Mutating a minibinder against a DUF2513 protein

The target is a DUF2513 domain-containing protein from Bacillaceae.

Target sequence: MPKLRVTLFHEILEQLEADQLQGTKAREYRCAVGTCTPYDVVHHAEVLLQEGFISGVVTNSKDYRDVFVDDILVKGHELLALMGNQRILAGAKQLLGETYEKATPGILLDALNLAMKQHKSIQEELAV

Starting binder sequence: MSEQAKYLLEALEDLKKRYSDEEDREDLKKVVKFKYRRMVKRTKDKEAIEEFKRLAHEKTGVPLEELDEVYEEVMRQ

Folding the sequences together gives this model.
Amino acid sequence: MPKLRVTLFHEILEQLEADQLQGTKAREYRCAVGTCTPYDVVHHAEVLLQEGFISGVVTNSKDYRDVFVDDILVKGHELLALMGNQRILAGAKQLLGETYEKATPGILLDALNLAMKQHKSIQEELAV
Amino acid sequence: MSEQAKYLLEALEDLKKRYSDEEDREDLKKVVKFKYRRMVKRTKDKEAIEEFKRLAHEKTGVPLEELDEVYEEVMRQ
Repeated sequence: MPKLRVTLFHEILEQLEADQLQGTKAREYRCAVGTCTPYDVVHHAEVLLQEGFISGVVTNSKDYRDVFVDDILVKGHELLALMGNQRILAGAKQLLGETYEKATPGILLDALNLAMKQHKSIQEELAV
Repeated sequence: MSEQAKYLLEALEDLKKRYSDEEDREDLKKVVKFKYRRMVKRTKDKEAIEEFKRLAHEKTGVPLEELDEVYEEVMRQ
């Protein structure tokens, strides 16, 4: 069973982009030790950090697992921008098929970039 | 001390409470260094940066050497 959800990666990045525009303090994601699941937002934030979409730190205390977020990085901004284009997003979903909902951020970004290149190539041929 | 540094001092006291057990000390240091890194990146007030470094050391025990390493890392980038 996949433990990851593309919609949660997207929601986290949208939240962080909004935080960055407002200049607010660092975002913290938290789950209580013993109740943390792979579907928790903290695990998704950690995956984004591990894959270089955001910067920050992961900590554990007796009671909590926390991700403290510093910034959204270039890859994170790129992912958001590409997902915001309905044609590119639909192309990425088609390329990934059933694995779309299970995609890691890196795999999703690769599929979006490929879909973008295919879309751009078609448009260039039509403009000739 | 800047308004931003005053705000971070309150956060330091809260962090001490959150990471109060002996086994939490390494994670306390991680978070304190994270907060320091953000301050160094976001402010140009050298006096506030130096004061926060001293407060972080005094309140949480993070070695000054480790905080200096964070400062150098930020300035190199």

All structures and binding effects here are predicted by computer, not measured.

Variant 1. The Y19R variant is predicted to associate with the target far less readily than the starting design. Binder Tyr19, in helix 1, hydrogen-bonds to target Thr59 and rests against Thr59 and Ser61. Arg19 cannot be placed reliably, but a flexible, charged side chain is probably a poor substitute for a flat ring over these small, neutral residues.

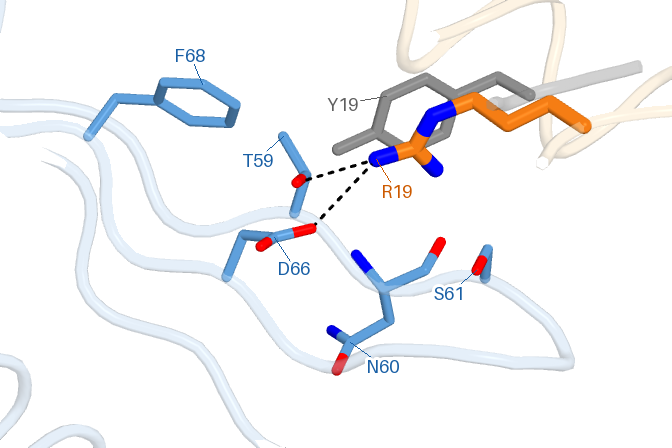
Y19R with target Thr59, Asn60, Ser61, Asp66 and Phe68, showing the old side chain in gray, the new one in orange and the target's residues in blue. In every panel, a dashed line is a polar contact in that particular model; the text counts only contacts that most of the models share.

Variant 2. In the modelled complex, the Y7F variant binds about as favorably as the starting design. Binder Tyr7, in helix 1, touches target Lys25, whereas Phe7 makes no lasting contact. Binder Asp24 also loses a hydrogen bond to the target's Lys62 backbone. Neither contact appears to matter much here, and Tyr7 stays.

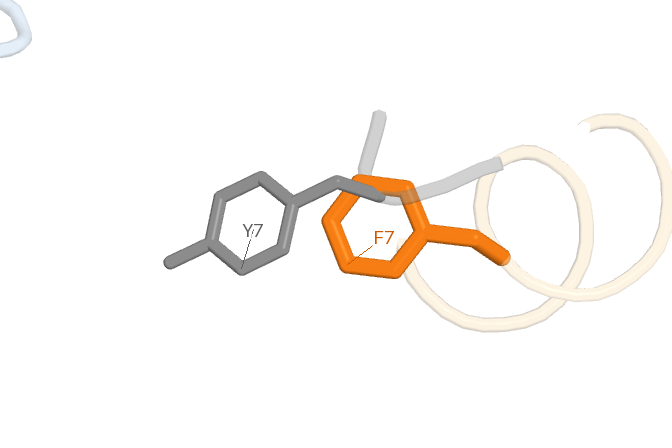
Y7F, with the old binder laid onto the new pose and no target residue near enough to draw.

Variant 3. The sequence containing Y19A/D21Q is predicted to bind the target more loosely than the starting design. Alanine removes the ring and hydroxyl that meet target Thr59, while glutamine removes the charge that pairs the binder's loop residue Asp21 with target Lys62. The new pose is uncertain, and either loss could be responsible.

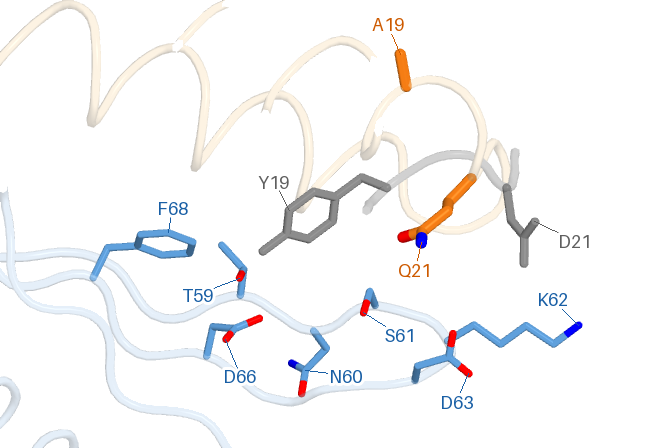
Y19A/D21Q laid onto the earlier design's pose, near target Thr59, Ser61 and Lys62.

Variant 4. The Y19Q variant, set against the starting design, is a weaker predicted binder. Glutamine could in principle hydrogen-bond to target Thr59, although its contacts are unresolved. With arginine, alanine and glutamine all appearing in poorer variants, the likely lesson is that binder position 19 benefits from tyrosine's broad ring, and that polarity alone is insufficient.

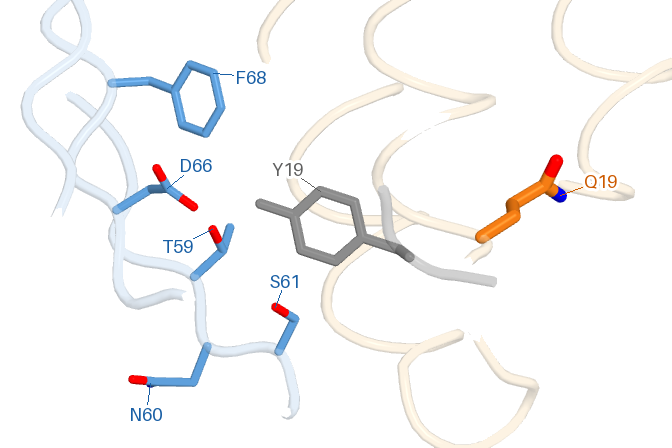
Y19Q beside target Thr59, Asn60, Ser61, Asp66 and Phe68.

Variant 5. Carrying K35F, the binder is expected to attach to the target more firmly than the starting design. Binder Lys35, in helix 2, forms a salt bridge with target Glu28; Phe35 instead lies against target Phe68. Binder Arg42 also gains a hydrogen bond to the target's Asp70 backbone. Since binder Val31 and Phe34 already touch Phe68, the added ring plausibly extends a hydrophobic cluster worth more than the lost ion pair. K35F is carried forward.

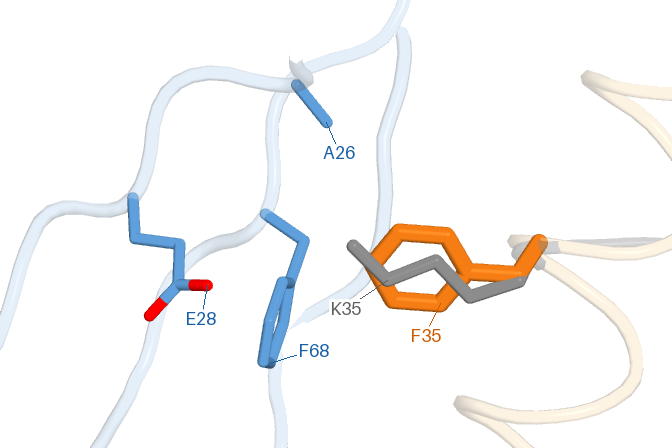
K35F beside target Ala26, Glu28 and Phe68.

Variant 6. The D27H/R38E variant is predicted to associate far less readily than the best design so far. Both positions lie in helix 2. Binder Asp27 sits against target Thr59 and Asn60 and hydrogen-bonds to the Asn60 backbone. Binder Arg38 touches target Ala26, hydrogen-bonds to the Thr24 and Asp70 backbones, and forms a salt bridge with Asp70. No dependable pose emerges, and this pair alone cannot show which mutation costs more.

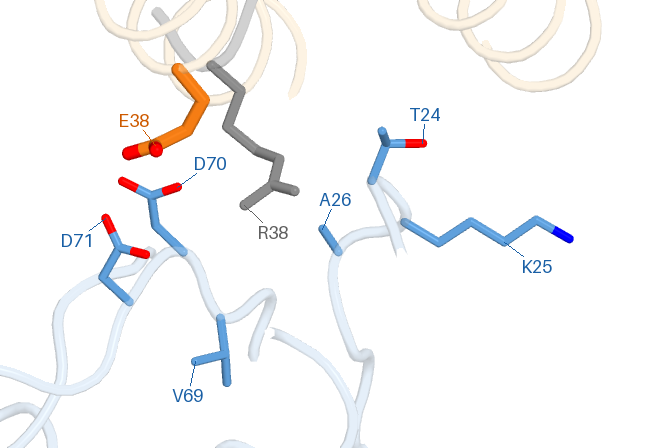
R38E in the double variant, laid onto the earlier design's pose near target Thr24, Ala26, Asp70 and Asp71.

Variant 7. Modelled with the target, the R18K/D24N variant binds less favorably than the best design so far. Binder Arg18, in helix 1, forms salt bridges with target Glu28 and Asp66 and touches Phe68. Lys18 retains only the Glu28 bridge among these, and remains close to the like-charged target Arg30. In the binder's loop, Asn24 exchanges contact with target Ser61 for a hydrogen bond to Asp63. Elsewhere, binder Asp21 approaches the like-charged Asp63, and binder Lys41 loses its bridge to target Asp71. Losing arginine's forked tip, which can span neighboring acids, may contribute, but neither mutation is tested alone.

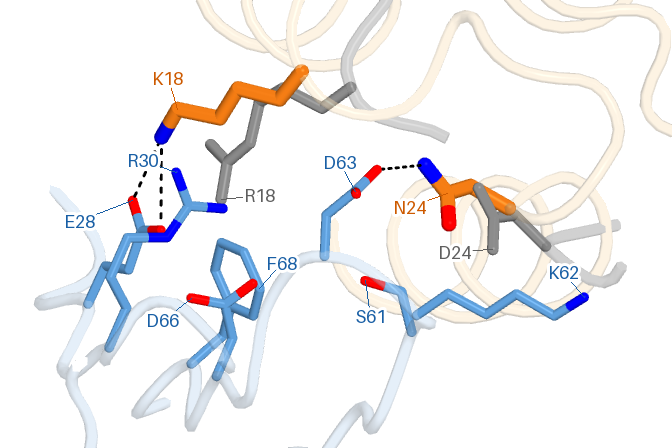
R18K/D24N with target Glu28, Arg30, Ser61, Asp63, Asp66 and Phe68.

Variant 8. The sequence containing R18M/R38K is computed to bind far more loosely than the best design so far. Methionine cannot form binder Arg18's salt bridges to target Glu28 and Asp66. Lysine keeps the charge at binder position 38 but may not reproduce arginine's backbone hydrogen bonds or packing. Without a trustworthy pose, both explanations remain inferences.

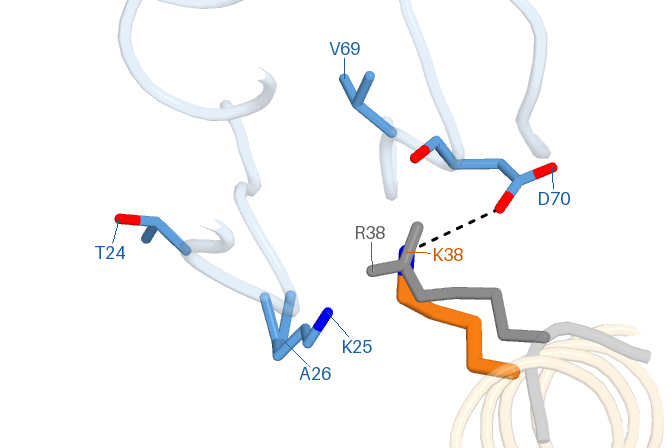
R38K beside target Thr24, Lys25, Ala26, Val69 and Asp70.

Variant 9. The R18F/F34V variant, compared with the best design so far, is a far weaker predicted binder. Binder Phe34, in helix 2, covers a patch formed by target Ala26, Gly56, Val57, Phe68, Val69 and Asp70. Valine is probably too short to fill that space, and Phe18 has no charge to offer the target's acids. The new contacts are unresolved, and the two effects cannot be separated.

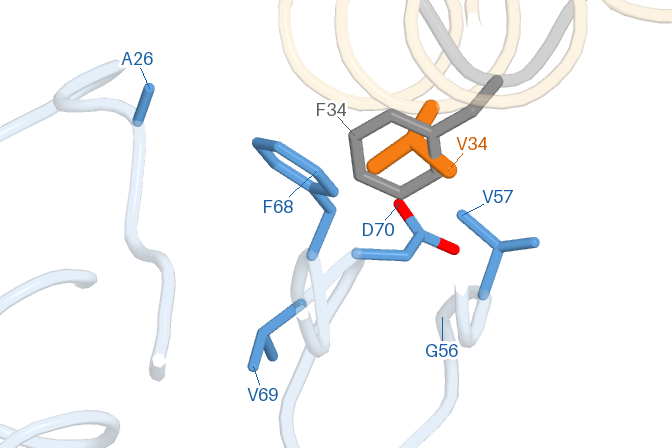
F34V among target Ala26, Gly56, Val57, Phe68, Val69 and Asp70.

Variant 10. Carrying F34M/R38T, the binder is expected to attach far less firmly than the best design so far. Methionine is hydrophobic but lacks the rigid face that binder Phe34 presents to the target, and threonine may be too short to reach target Thr24 and Ala26 from position 38. Either change could explain the drop, as the model settles on no clear arrangement.

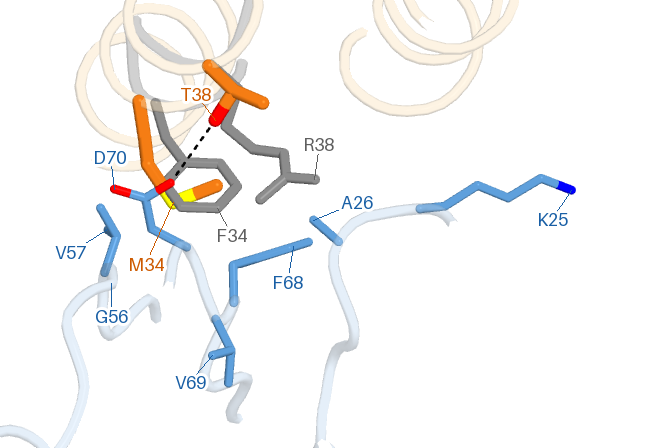
F34M/R38T near target Lys25, Ala26, Val57, Phe68 and Asp70.

Variant 11. The D27Y variant is predicted to associate far less readily than the best design so far. This single mutation shows that binder position 27 is sensitive in its own right. Tyr27 has no reliable placement, but its bulk probably crowds target Thr59 and Asn60 and forfeits the backbone hydrogen bond that the compact aspartate makes.

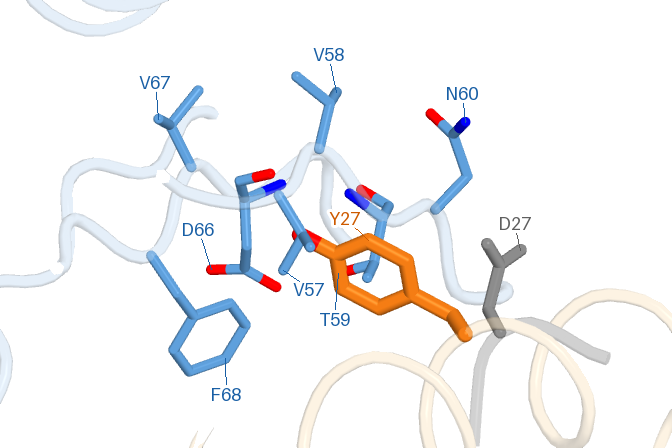
D27Y laid onto the earlier design's pose, near target Val58, Thr59 and Asn60.

Variant 12. In the computed complex, the D27P/R38K variant binds far less favorably than the best design so far. Proline has no side-chain group to hydrogen-bond with target Asn60 and may distort binder helix 2. The pose is again uncertain. Both variants containing Lys38 also alter another contact residue, so lysine's own effect is unknown.

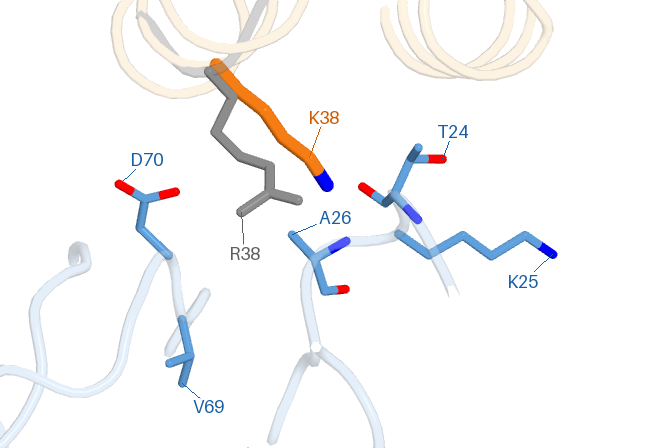
R38K laid onto the earlier design's pose, near target Thr24, Ala26 and Asp70.

Variant 13. The sequence containing R38E is predicted to bind far more loosely than the best design so far. This isolates one mutation from variant 6 and shows that it suffices for a large loss. Although Glu38 cannot be located with confidence, it replaces a partner of target Asp70 with a negative charge that Asp70 and nearby Asp71 would probably repel.

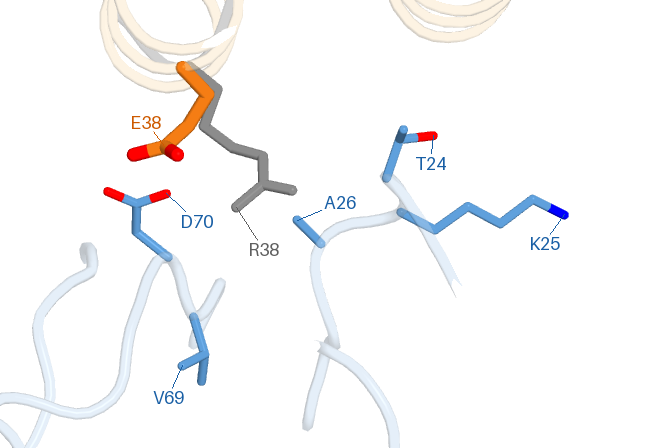
R38E laid onto the earlier design's pose, near target Thr24, Ala26, Asp70 and Asp71.

Variant 14. The D24Y/R25K variant, set against the best design so far, is a stronger predicted binder. Binder Asp24 touches only target Ser61, whereas Tyr24 spreads across Asn60, Ser61 and Lys62. Binder position 25, in helix 2, has no persistent target contact before or after. Binder Tyr19 gains contact with target Asn60 but loses a hydrogen bond to Asp66, and binder Arg42 loses its bond to the target's Asp70 backbone. Wider coverage by Tyr24 is a plausible cause, though not an isolated one. Both mutations are carried forward.

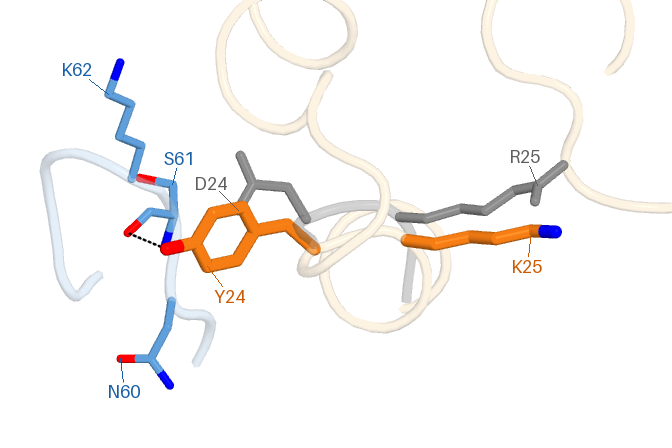
D24Y/R25K with target Asn60, Ser61 and Lys62.

Variant 15. Carrying D27S/R54K, the binder is expected to attach less firmly than the best design so far. Binder Ser27 keeps the hydrogen bond to the target's Asn60 backbone and adds one to Thr59, but loses aspartate's packing against both. Binder Tyr19 meanwhile switches its hydrogen bond from target Thr59 to Asp66. Binder position 54, in helix 3, makes no lasting target contact with either side chain. This suggests that aspartate's fit matters beyond its hydrogen bond, although R54K may contribute.

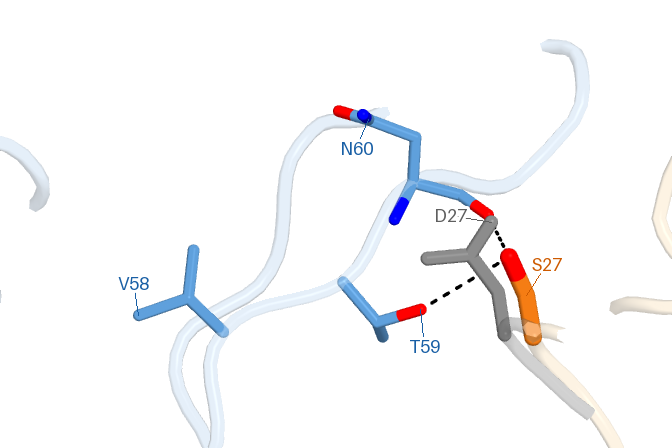
D27S beside target Val58, Thr59 and Asn60.

Variant 16. The R38W/M39Q variant is predicted to associate more readily than the best design so far. Binder Trp38 gives up arginine's backbone hydrogen bonds and its salt bridge to target Asp70, and lies along the target loop of Thr24, Lys25 and Ala26. Asp70 remains engaged, as binder Lys41 now presses against it and Arg42 again bonds to its backbone. Binder Tyr7 gains a hydrogen bond to the target's Ala26 backbone. Neither Met39 nor Gln39, in binder helix 2, steadily touches the target. The broad indole ring plausibly compensates for the lost polar contacts, though its effect is not separated from that of M39Q. Both mutations are kept.

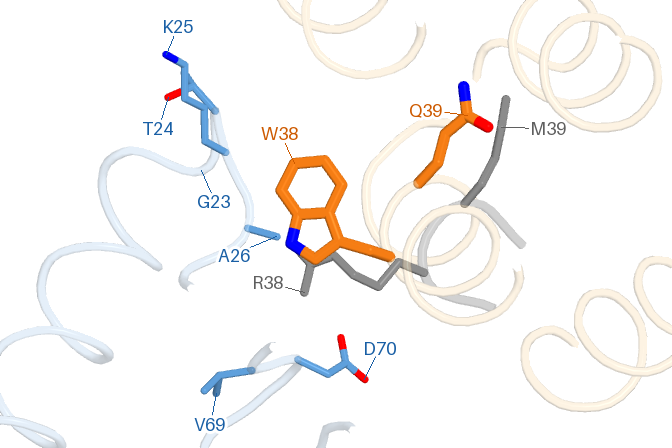
R38W/M39Q near target Thr24, Lys25, Ala26 and Asp70.

The best design overall is variant 16, which carries D24Y/R25K/K35F/R38W/M39Q. Its predicted binding is far better than that of the starting design, and its interface is modelled with confidence.

Final binder sequence: MSEQAKYLLEALEDLKKRYSDEEYKEDLKKVVKFFYRWQVKRTKDKEAIEEFKRLAHEKTGVPLEELDEVYEEVMRQ

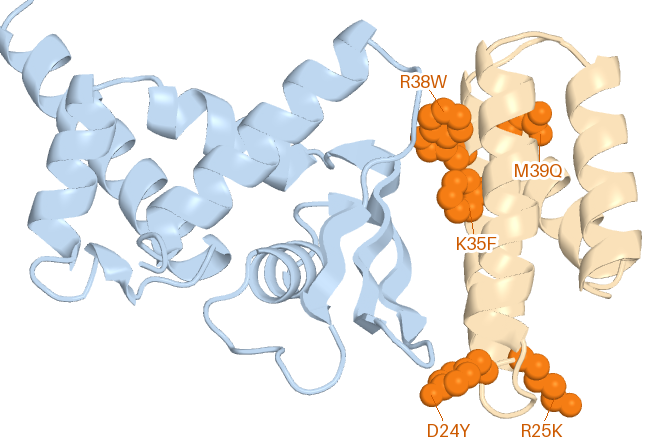
The whole final complex, with the target pale blue, the binder pale orange and the side chains that differ from the start as orange spheres.

For this target, the predictions favor an aromatic core bordered by well-fitted polar contacts. On binder helix 2, Val31, Phe34 and Phe35 gather around target Phe68, and a ring at position 35 is preferred to lysine and its salt bridge. Position 38 appears to suit a large side chain that reaches the target's Thr24 to Ala26 loop. It need not be positive when binder Lys41 and Arg42 pair with target Asp70 and Asp71.

Along target Thr59 to Lys62, the favored binder has tyrosines at positions 19 and 24 and a compact aspartate at 27, with Asp27 and Lys30 hydrogen-bonding to the target backbone. It also keeps Arg18 opposite target Asp66, although that position is only tested in paired mutations.

The predictions most directly disfavor arginine or glutamine at binder position 19, tyrosine at 27 and glutamate at 38. Paired mutations also caution against replacing Phe34 with valine or methionine, or Asp27 with serine, histidine or proline. Rings seem to help where they can lie across the target surface, and to hurt where a short polar side chain already fits against its backbone.